A minibinder for a cyanobacterial phycobilisome family protein

The target is a phycobilisome family protein from Cyanobacteriota, or possibly one domain of it.

Target sequence: MPLSERAQQLIPKAKIISFANWPYQQAAIAVWQQADDQTRYLDDSDLDTIVNLEPDLLVSSQQARKLRDNANSIVDNARQTVLNQFPTIFQPGGDLHPPHRAEACWRDFWNFLRCITYGVAGQQIPYTSAEGLENMRLLYQELQVPLGAMISGLEALKQYSLDYFSDSEKTAITPYFDHLIAVMKKF

Starting binder, 67 residues: EAETIAELLGLSMEEYEEFKDWFKDYAKEQYGKGDDPLSSEELDEILMLHYSDSKVKAKEFLKLKNQ

This is the structural model for those sequences.
Amino acid sequence: MPLSERAQQLIPKAKIISFANWPYQQAAIAVWQQADDQTRYLDDSDLDTIVNLEPDLLVSSQQARKLRDNANSIVDNARQTVLNQFPTIFQPGGDLHPPHRAEACWRDFWNFLRCITYGVAGQQIPYTSAEGLENMRLLYQELQVPLGAMISGLEALKQYSLDYFSDSEKTAITPYFDHLIAVMKKF
Amino acid sequence: EAETIAELLGLSMEEYEEFKDWFKDYAKEQYGKGDDPLSSEELDEILMLHYSDSKVKAKEFLKLKNQ
Repeated sequence: MPLSERAQQLIPKAKIISFANWPYQQAAIAVWQQADDQTRYLDDSDLDTIVNLEPDLLVSSQQARKLRDNANSIVDNARQTVLNQFPTIFQPGGDLHPPHRAEACWRDFWNFLRCITYGVAGQQIPYTSAEGLENMRLLYQELQVPLGAMISGLEALKQYSLDYFSDSEKTAITPYFDHLIAVMKKF
Repeated sequence: EAETIAELLGLSMEEYEEFKDWFKDYAKEQYGKGDDPLSSEELDEILMLHYSDSKVKAKEFLKLKNQ
């Protein structure tokens, strides 16, 4: 089935990252902005440039790097958690059928984690756009996205991500995941 | 529909149809399941559902076309 005109109008507006009011040099913000424009995680050169310009971000950039380096595994594990909890979701009549809808869902998890890594690297909560999140909420309604499955996936992203960190590091990183989980629960 | 997607990707309608033809083997590999080819309508939906990636791919297509 083709996407509705409403969904087509909402998709480009559901850009949830915001660098507004980040207290950093424009040269550093430009590094994040370029990565976001290209829909990619911050690479090592990006992180080195950020830290060179903003040295206080060294530890948080290393944490973002660890999340980035494990992102595919974290997302794969979250996907499996959703599949185990909602086993008919992919079948004909299920909320993530046909297969390209399921792939869009996993890509959303990958992108949620990407946005989280930007926030972690920059020590910024919120790292999100209120307008972008509202447009995503409306888009999810329009597409009938299964919110229970998405919340379960975000919880799984959180748990599998935190497994890479010590107990003291978990405290620092948890709020970035909890932000998106809390937002999604209000969708 | 196709006109809206083409505009969002920065393509003329002629370029969009060429882009879809270029993109279809990639889309089949990445998003397809089973043996059935992706329809034009399925390609439109894929390009919008994966809009962030589609923008990157559209820029790649134009760069290759102009060389």

The site on the target includes the N-terminal loop (M1, P2, L3), nearby helical residues Q8, I11 and P12, the segment from D37 to T39, a helical stretch from P99 to R107, and L143. All structures here are computed, and the effect of each substitution is inferred from the modelled interface rather than measured. Each design is made from the best design so far, initially the starting binder, which has no reliable placement on the target.

1. The combination of E1K at the binder's N-terminus with E45Q and I46L in helix 3 is predicted to lower affinity. It removes two negative charges, adds a positive one and reshapes a hydrophobic side chain. Neither version docks reliably, so contacts cannot explain the decline. The starting binder stays.

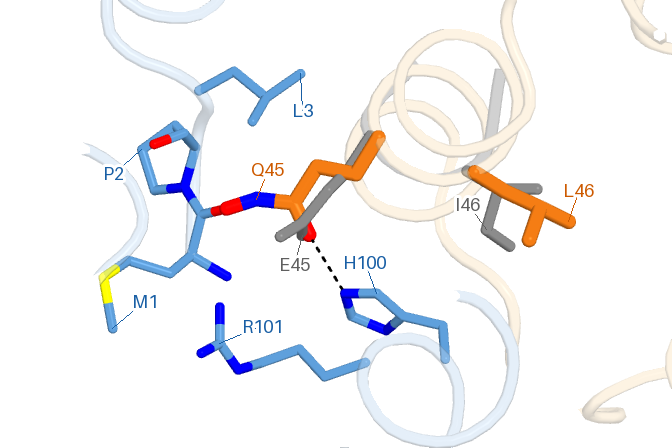
E45Q and I46L near target M1, P2, L3, H100 and R101, with old side chains gray, new ones orange and target residues blue. Here and below, any dashes link polar atoms that lie close in one sampled model; the text follows the consensus of the predictions, so the two can differ.

2. With L8I in helix 1 and Y51W and S52Y in helix 4, the design is expected to rank below the starting sequence as a binder. Helix 4 gains aromatic bulk, but placement remains uncertain and no single substitution can be blamed. All three are dropped.

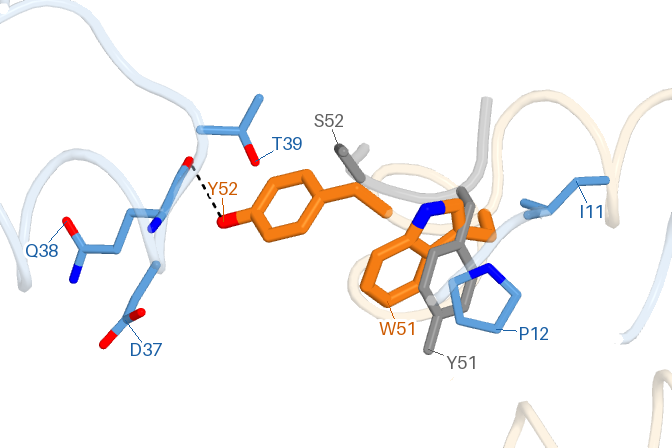
S52Y and Y51W with target I11, P12, D37, Q38 and T39.

3. L49R in helix 3 and S52P in helix 4 are predicted to leave the binder less able to bind. Arginine puts a charge in place of a hydrophobic group, and proline can disturb a helix. Either might matter, but there are no dependable contacts to judge by, and neither is kept.

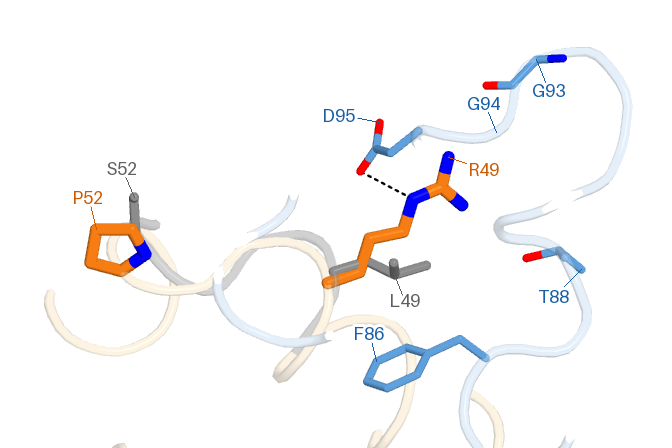
L49R and S52P, with the old binder superimposed on the new pose near target F86, T88 and G93 to D95.

4. For E1I at the N-terminus with M48Q in helix 3, computed affinity is lower than for the starting binder. The terminus becomes hydrophobic and the helix position more polar. The complex is again too uncertain to supply a reason, and the pair is discarded.

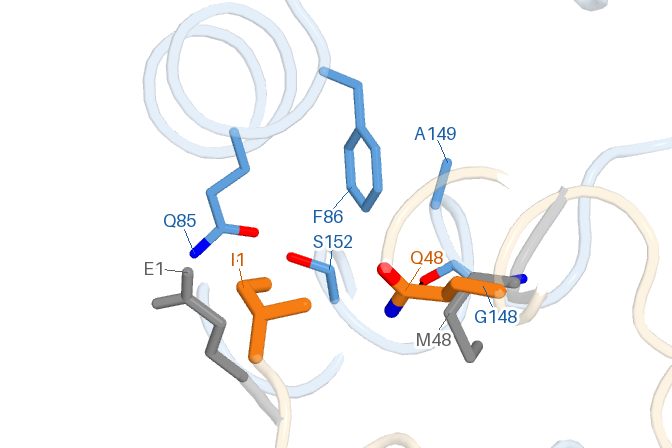
M48Q and E1I, with the old binder superimposed on the new pose near target Q85, F86, G148, A149 and S152.

5. E1M alone is predicted to enhance affinity. The binder now takes a well-defined position, with its M1 lying against target P2, L3 and Q8. A flexible, nonpolar methionine plausibly suits this proline and leucine surface better than a charged glutamate does. This becomes the best design so far.

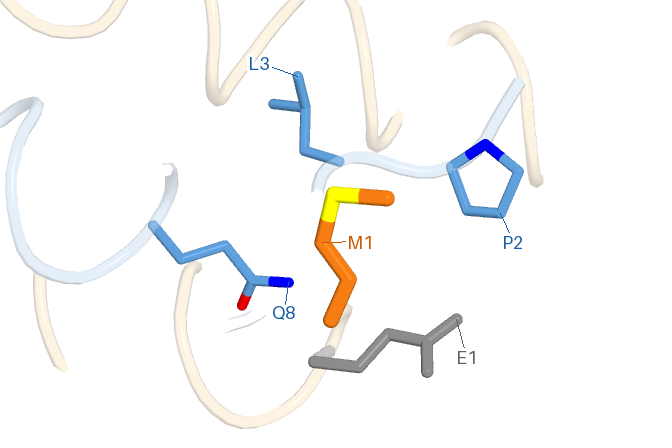
E1M with target P2, L3 and Q8.

6. With Q30K in helix 2, H50I in the loop after helix 3 and S54A in helix 4, predicted binding ranks alongside the best design so far. Binder position 30 only grazes target E103 in either form, and position 54 has no lasting contact. H50 rests on target E103 and A104, whereas isoleucine loses these contacts, so they seem either to be worth little or to be compensated. The substitutions are not retained.

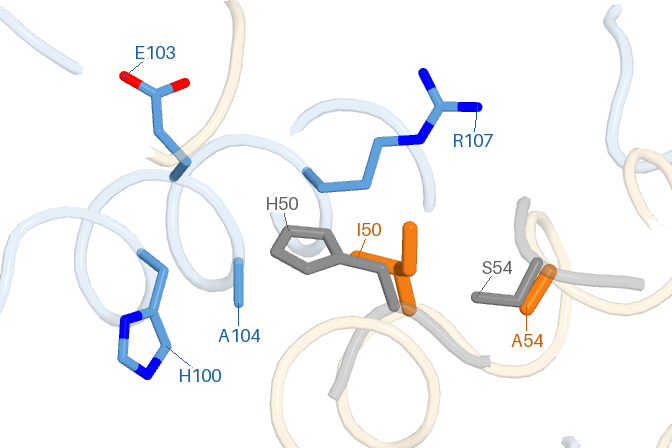
H50I and S54A with target H100, E103, A104 and R107.

7. T4H in helix 1, Q30N in helix 2 and M48Y in helix 3 are predicted to leave the binder far less able to bind. Beforehand, T4 hydrogen-bonds to target Q8, Q30 grazes target E103, and M48 nestles against target L3, Q8 and I11. Afterwards the binder has no reliable placement. A rigid tyrosine may not fit where methionine does, although this design does not isolate that change. All three are rejected.

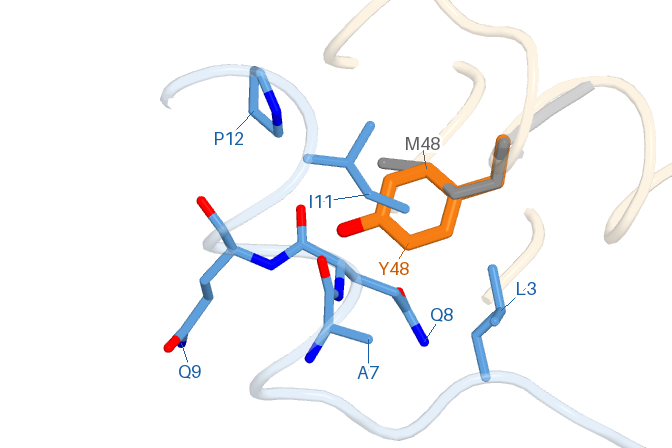
M48Y, with the variant superimposed on the earlier pose beside target L3, Q8, I11 and P12.

8. For H50F, in the loop between helices 3 and 4, modelled affinity is higher than for the best design so far. Phenylalanine keeps histidine's contacts with target E103 and A104 and also reaches R107. Its larger, nonpolar ring probably covers the alanine and the aliphatic stems of the charged residues more effectively. Elsewhere, binder M48 gains contact with target P12, and binder Y31 leaves target E103. H50F is carried forward.

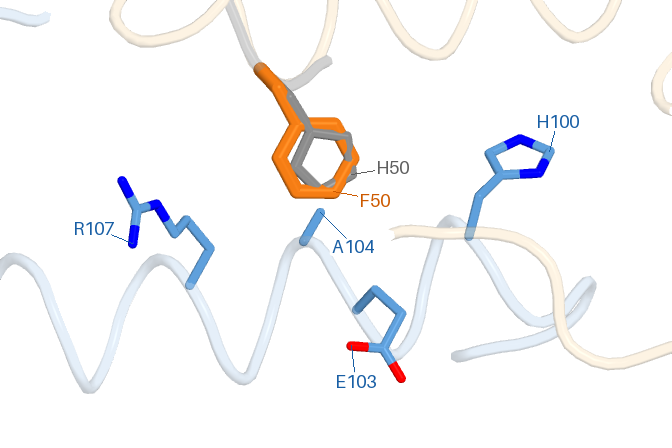
H50F with target H100, E103, A104 and R107.

9. M1N at the N-terminus with E45W in helix 3 is predicted to lower affinity. Methionine's packing against target L3 and Q8 gives way to glancing contacts with E5 and Q8. Binder E45 lies against target L3 and H100, hydrogen-bonds to H100 and forms a salt bridge with R101. Tryptophan gives up both polar links, instead touching target P2, L3, H100 and L143 and hydrogen-bonding to the backbone of target M1. Binder T4 and E41 gain contacts with target E5 and M1 respectively, while binder M48 loses target P12. The new contacts apparently fail to repay the loss of the methionine, the salt bridge or both, and the pair is dropped.

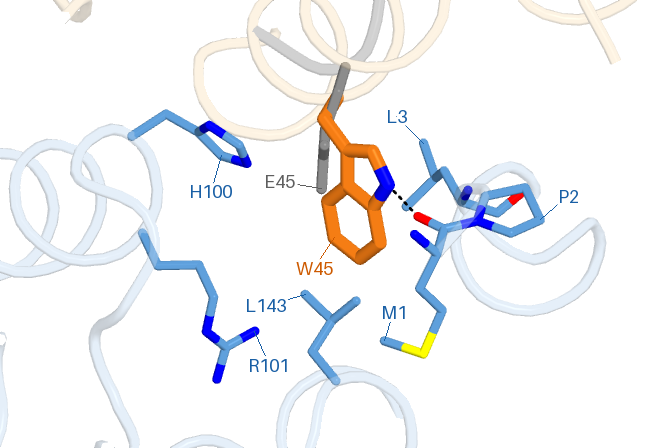
E45W with target M1, P2, L3, H100, R101 and L143.

10. With S52N in helix 4, the binder is expected to rank level with the best design so far. Serine and asparagine both rest against target T39, which seems to accept either small polar side chain. Serine stays.

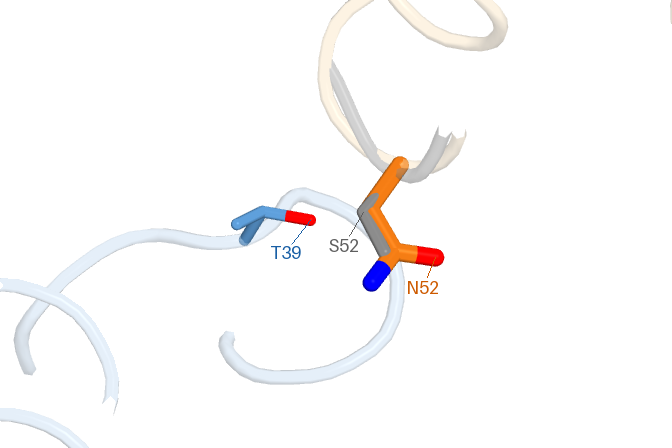
S52N with target T39.

11. The loop substitutions G32L and D36G are predicted to leave the binder better able to bind. L32 brushes target H100, where glycine has no steady contact, and position 36 stays off the target. Binder K33 loses contact with target P99. So little new contact hardly explains the gain, which may reflect altered loop shape or charge. Both substitutions are kept.

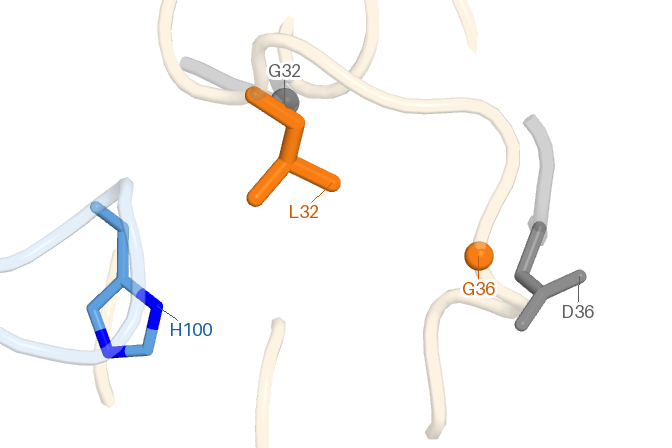
G32L and D36G with target H100.

12. For L49Y in helix 3 with F50I in the adjoining loop, computed affinity is far lower than for the best design so far. Tyrosine extends leucine's contact with target L3 to H100, R101 and A104 and hydrogen-bonds to R101, but binder E45 loses its salt bridge to that arginine. Isoleucine forfeits phenylalanine's contacts with target E103, A104 and R107, although binder Y31 returns to E103. Loss of the ring and competition for the arginine are both plausible causes. Neither substitution is kept.

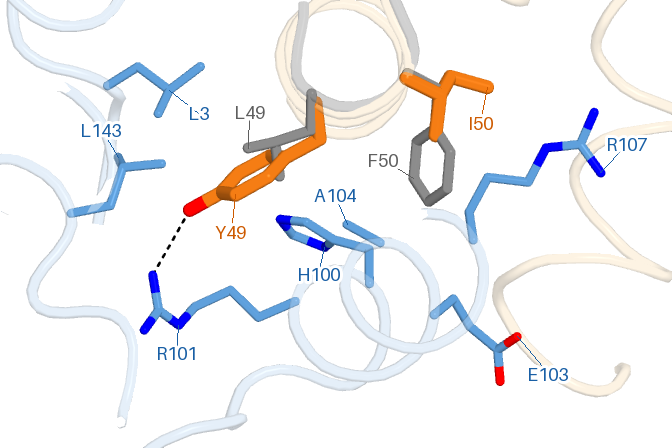
L49Y and F50I with target L3, H100, R101, E103, A104 and R107.

13. The combination of I5V and E7K in helix 1 with S52N in helix 4 is predicted to enhance affinity. Binder positions 5 and 7 have no lasting target contact before or after, and position 52 remains on target T39. Binder L49 newly meets target R101. Since S52N alone makes little difference, the helix 1 changes may help indirectly, though the contacts do not show how. All three are carried forward.

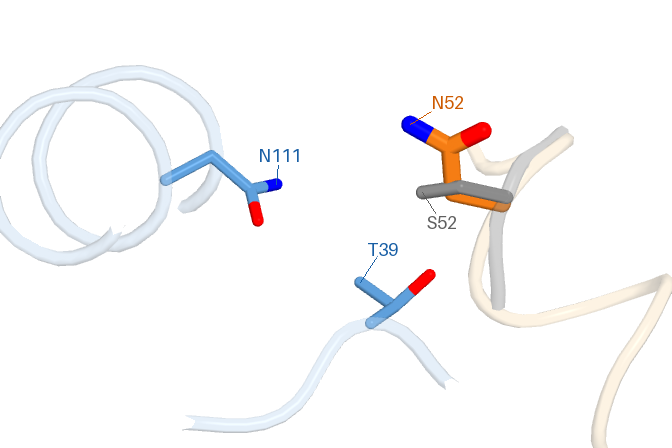
S52N with target T39 and N111.

14. With Y26F in helix 2, predicted binding ranks alongside the best design so far. Neither ring engages the target steadily, so the hydroxyl appears dispensable. Binder E45 stops packing against target H100 at no evident cost. Tyrosine is retained.

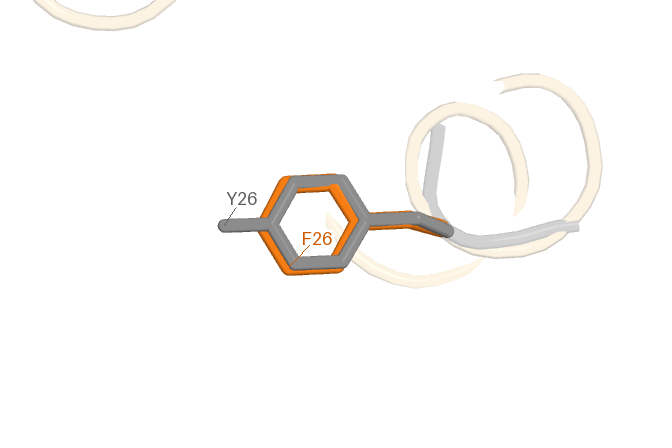
Y26F, with no target residue near enough to be drawn.

15. F23I in helix 2 and L32F in the following loop are predicted to leave the binder better able to bind. Position 23 stays off the target, and position 32 still only brushes target H100. Binder K33 loses its salt bridge to target E103, and binder E45 and M48 lose packing against target H100 and P12 respectively. The contacts do not account for the improvement. Both substitutions are kept.

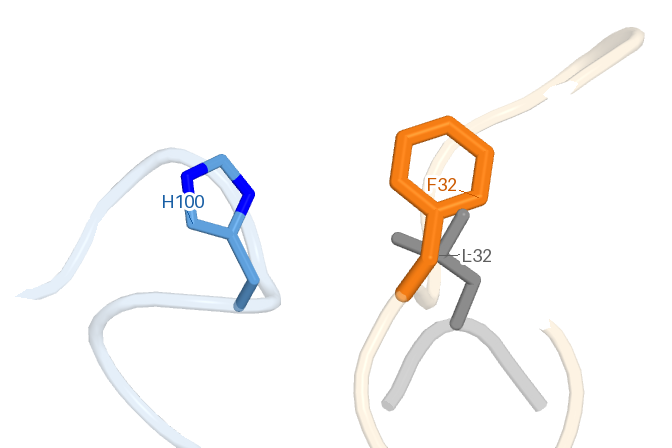
L32F with target H100.

16. For T4H in helix 1, modelled affinity is similar to that of the best design so far. Threonine here only grazes target Q8, while histidine lies against it and hydrogen-bonds to its backbone. The added contact brings no clear benefit and is not adopted. Its tolerance here suggests that the decline in design 7 owes more to M48Y or Q30N, although the surrounding sequence differs.

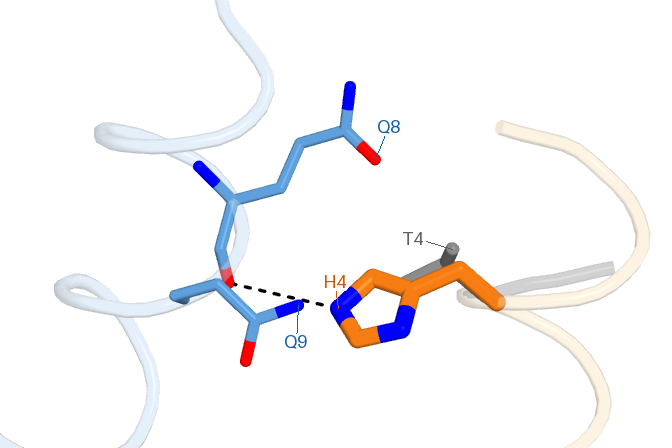
T4H with target Q8 and Q9.

The best design overall is design 15, which carries E1M, I5V, E7K, F23I, G32F, D36G, H50F and S52N. It has a confidently modelled interface and is predicted to bind far better than the starting sequence.

Final sequence: MAETVAKLLGLSMEEYEEFKDWIKDYAKEQYFKGDGPLSSEELDEILMLFYNDSKVKAKEFLKLKNQ

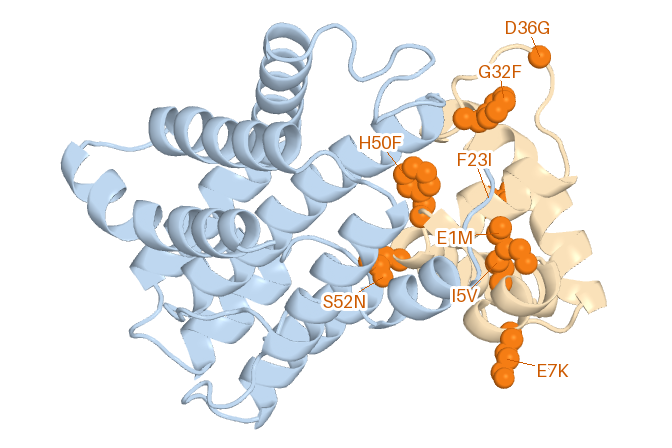
The final complex, with the target pale blue, the binder pale orange and side chains that differ from the start as orange spheres.

The predictions favor nonpolar cover for the target's N-terminal region: binder M1 on target L3 and Q8, binder M48 on target L3, Q8 and I11, and binder L8 and Y51 on target P12. Along the target helix bearing H100 to R107, binder I46, L49 and F50 supply the packing. Methionine at position 1 and phenylalanine at position 50 have the firmest support, since each improves predicted binding on its own. Acidic side chains at binder positions 45 and 53 pair with target R101 and R107, and either serine or asparagine at position 52 suits target T39.

The predictions disfavor designs with bulky aromatics at binder positions 45, 48 or 49, or with M1 or F50 replaced, although these warnings all come from combined substitutions. They also suggest that extra contacts are a poor guide to affinity for this target, and that positions with little or no target contact are worth varying.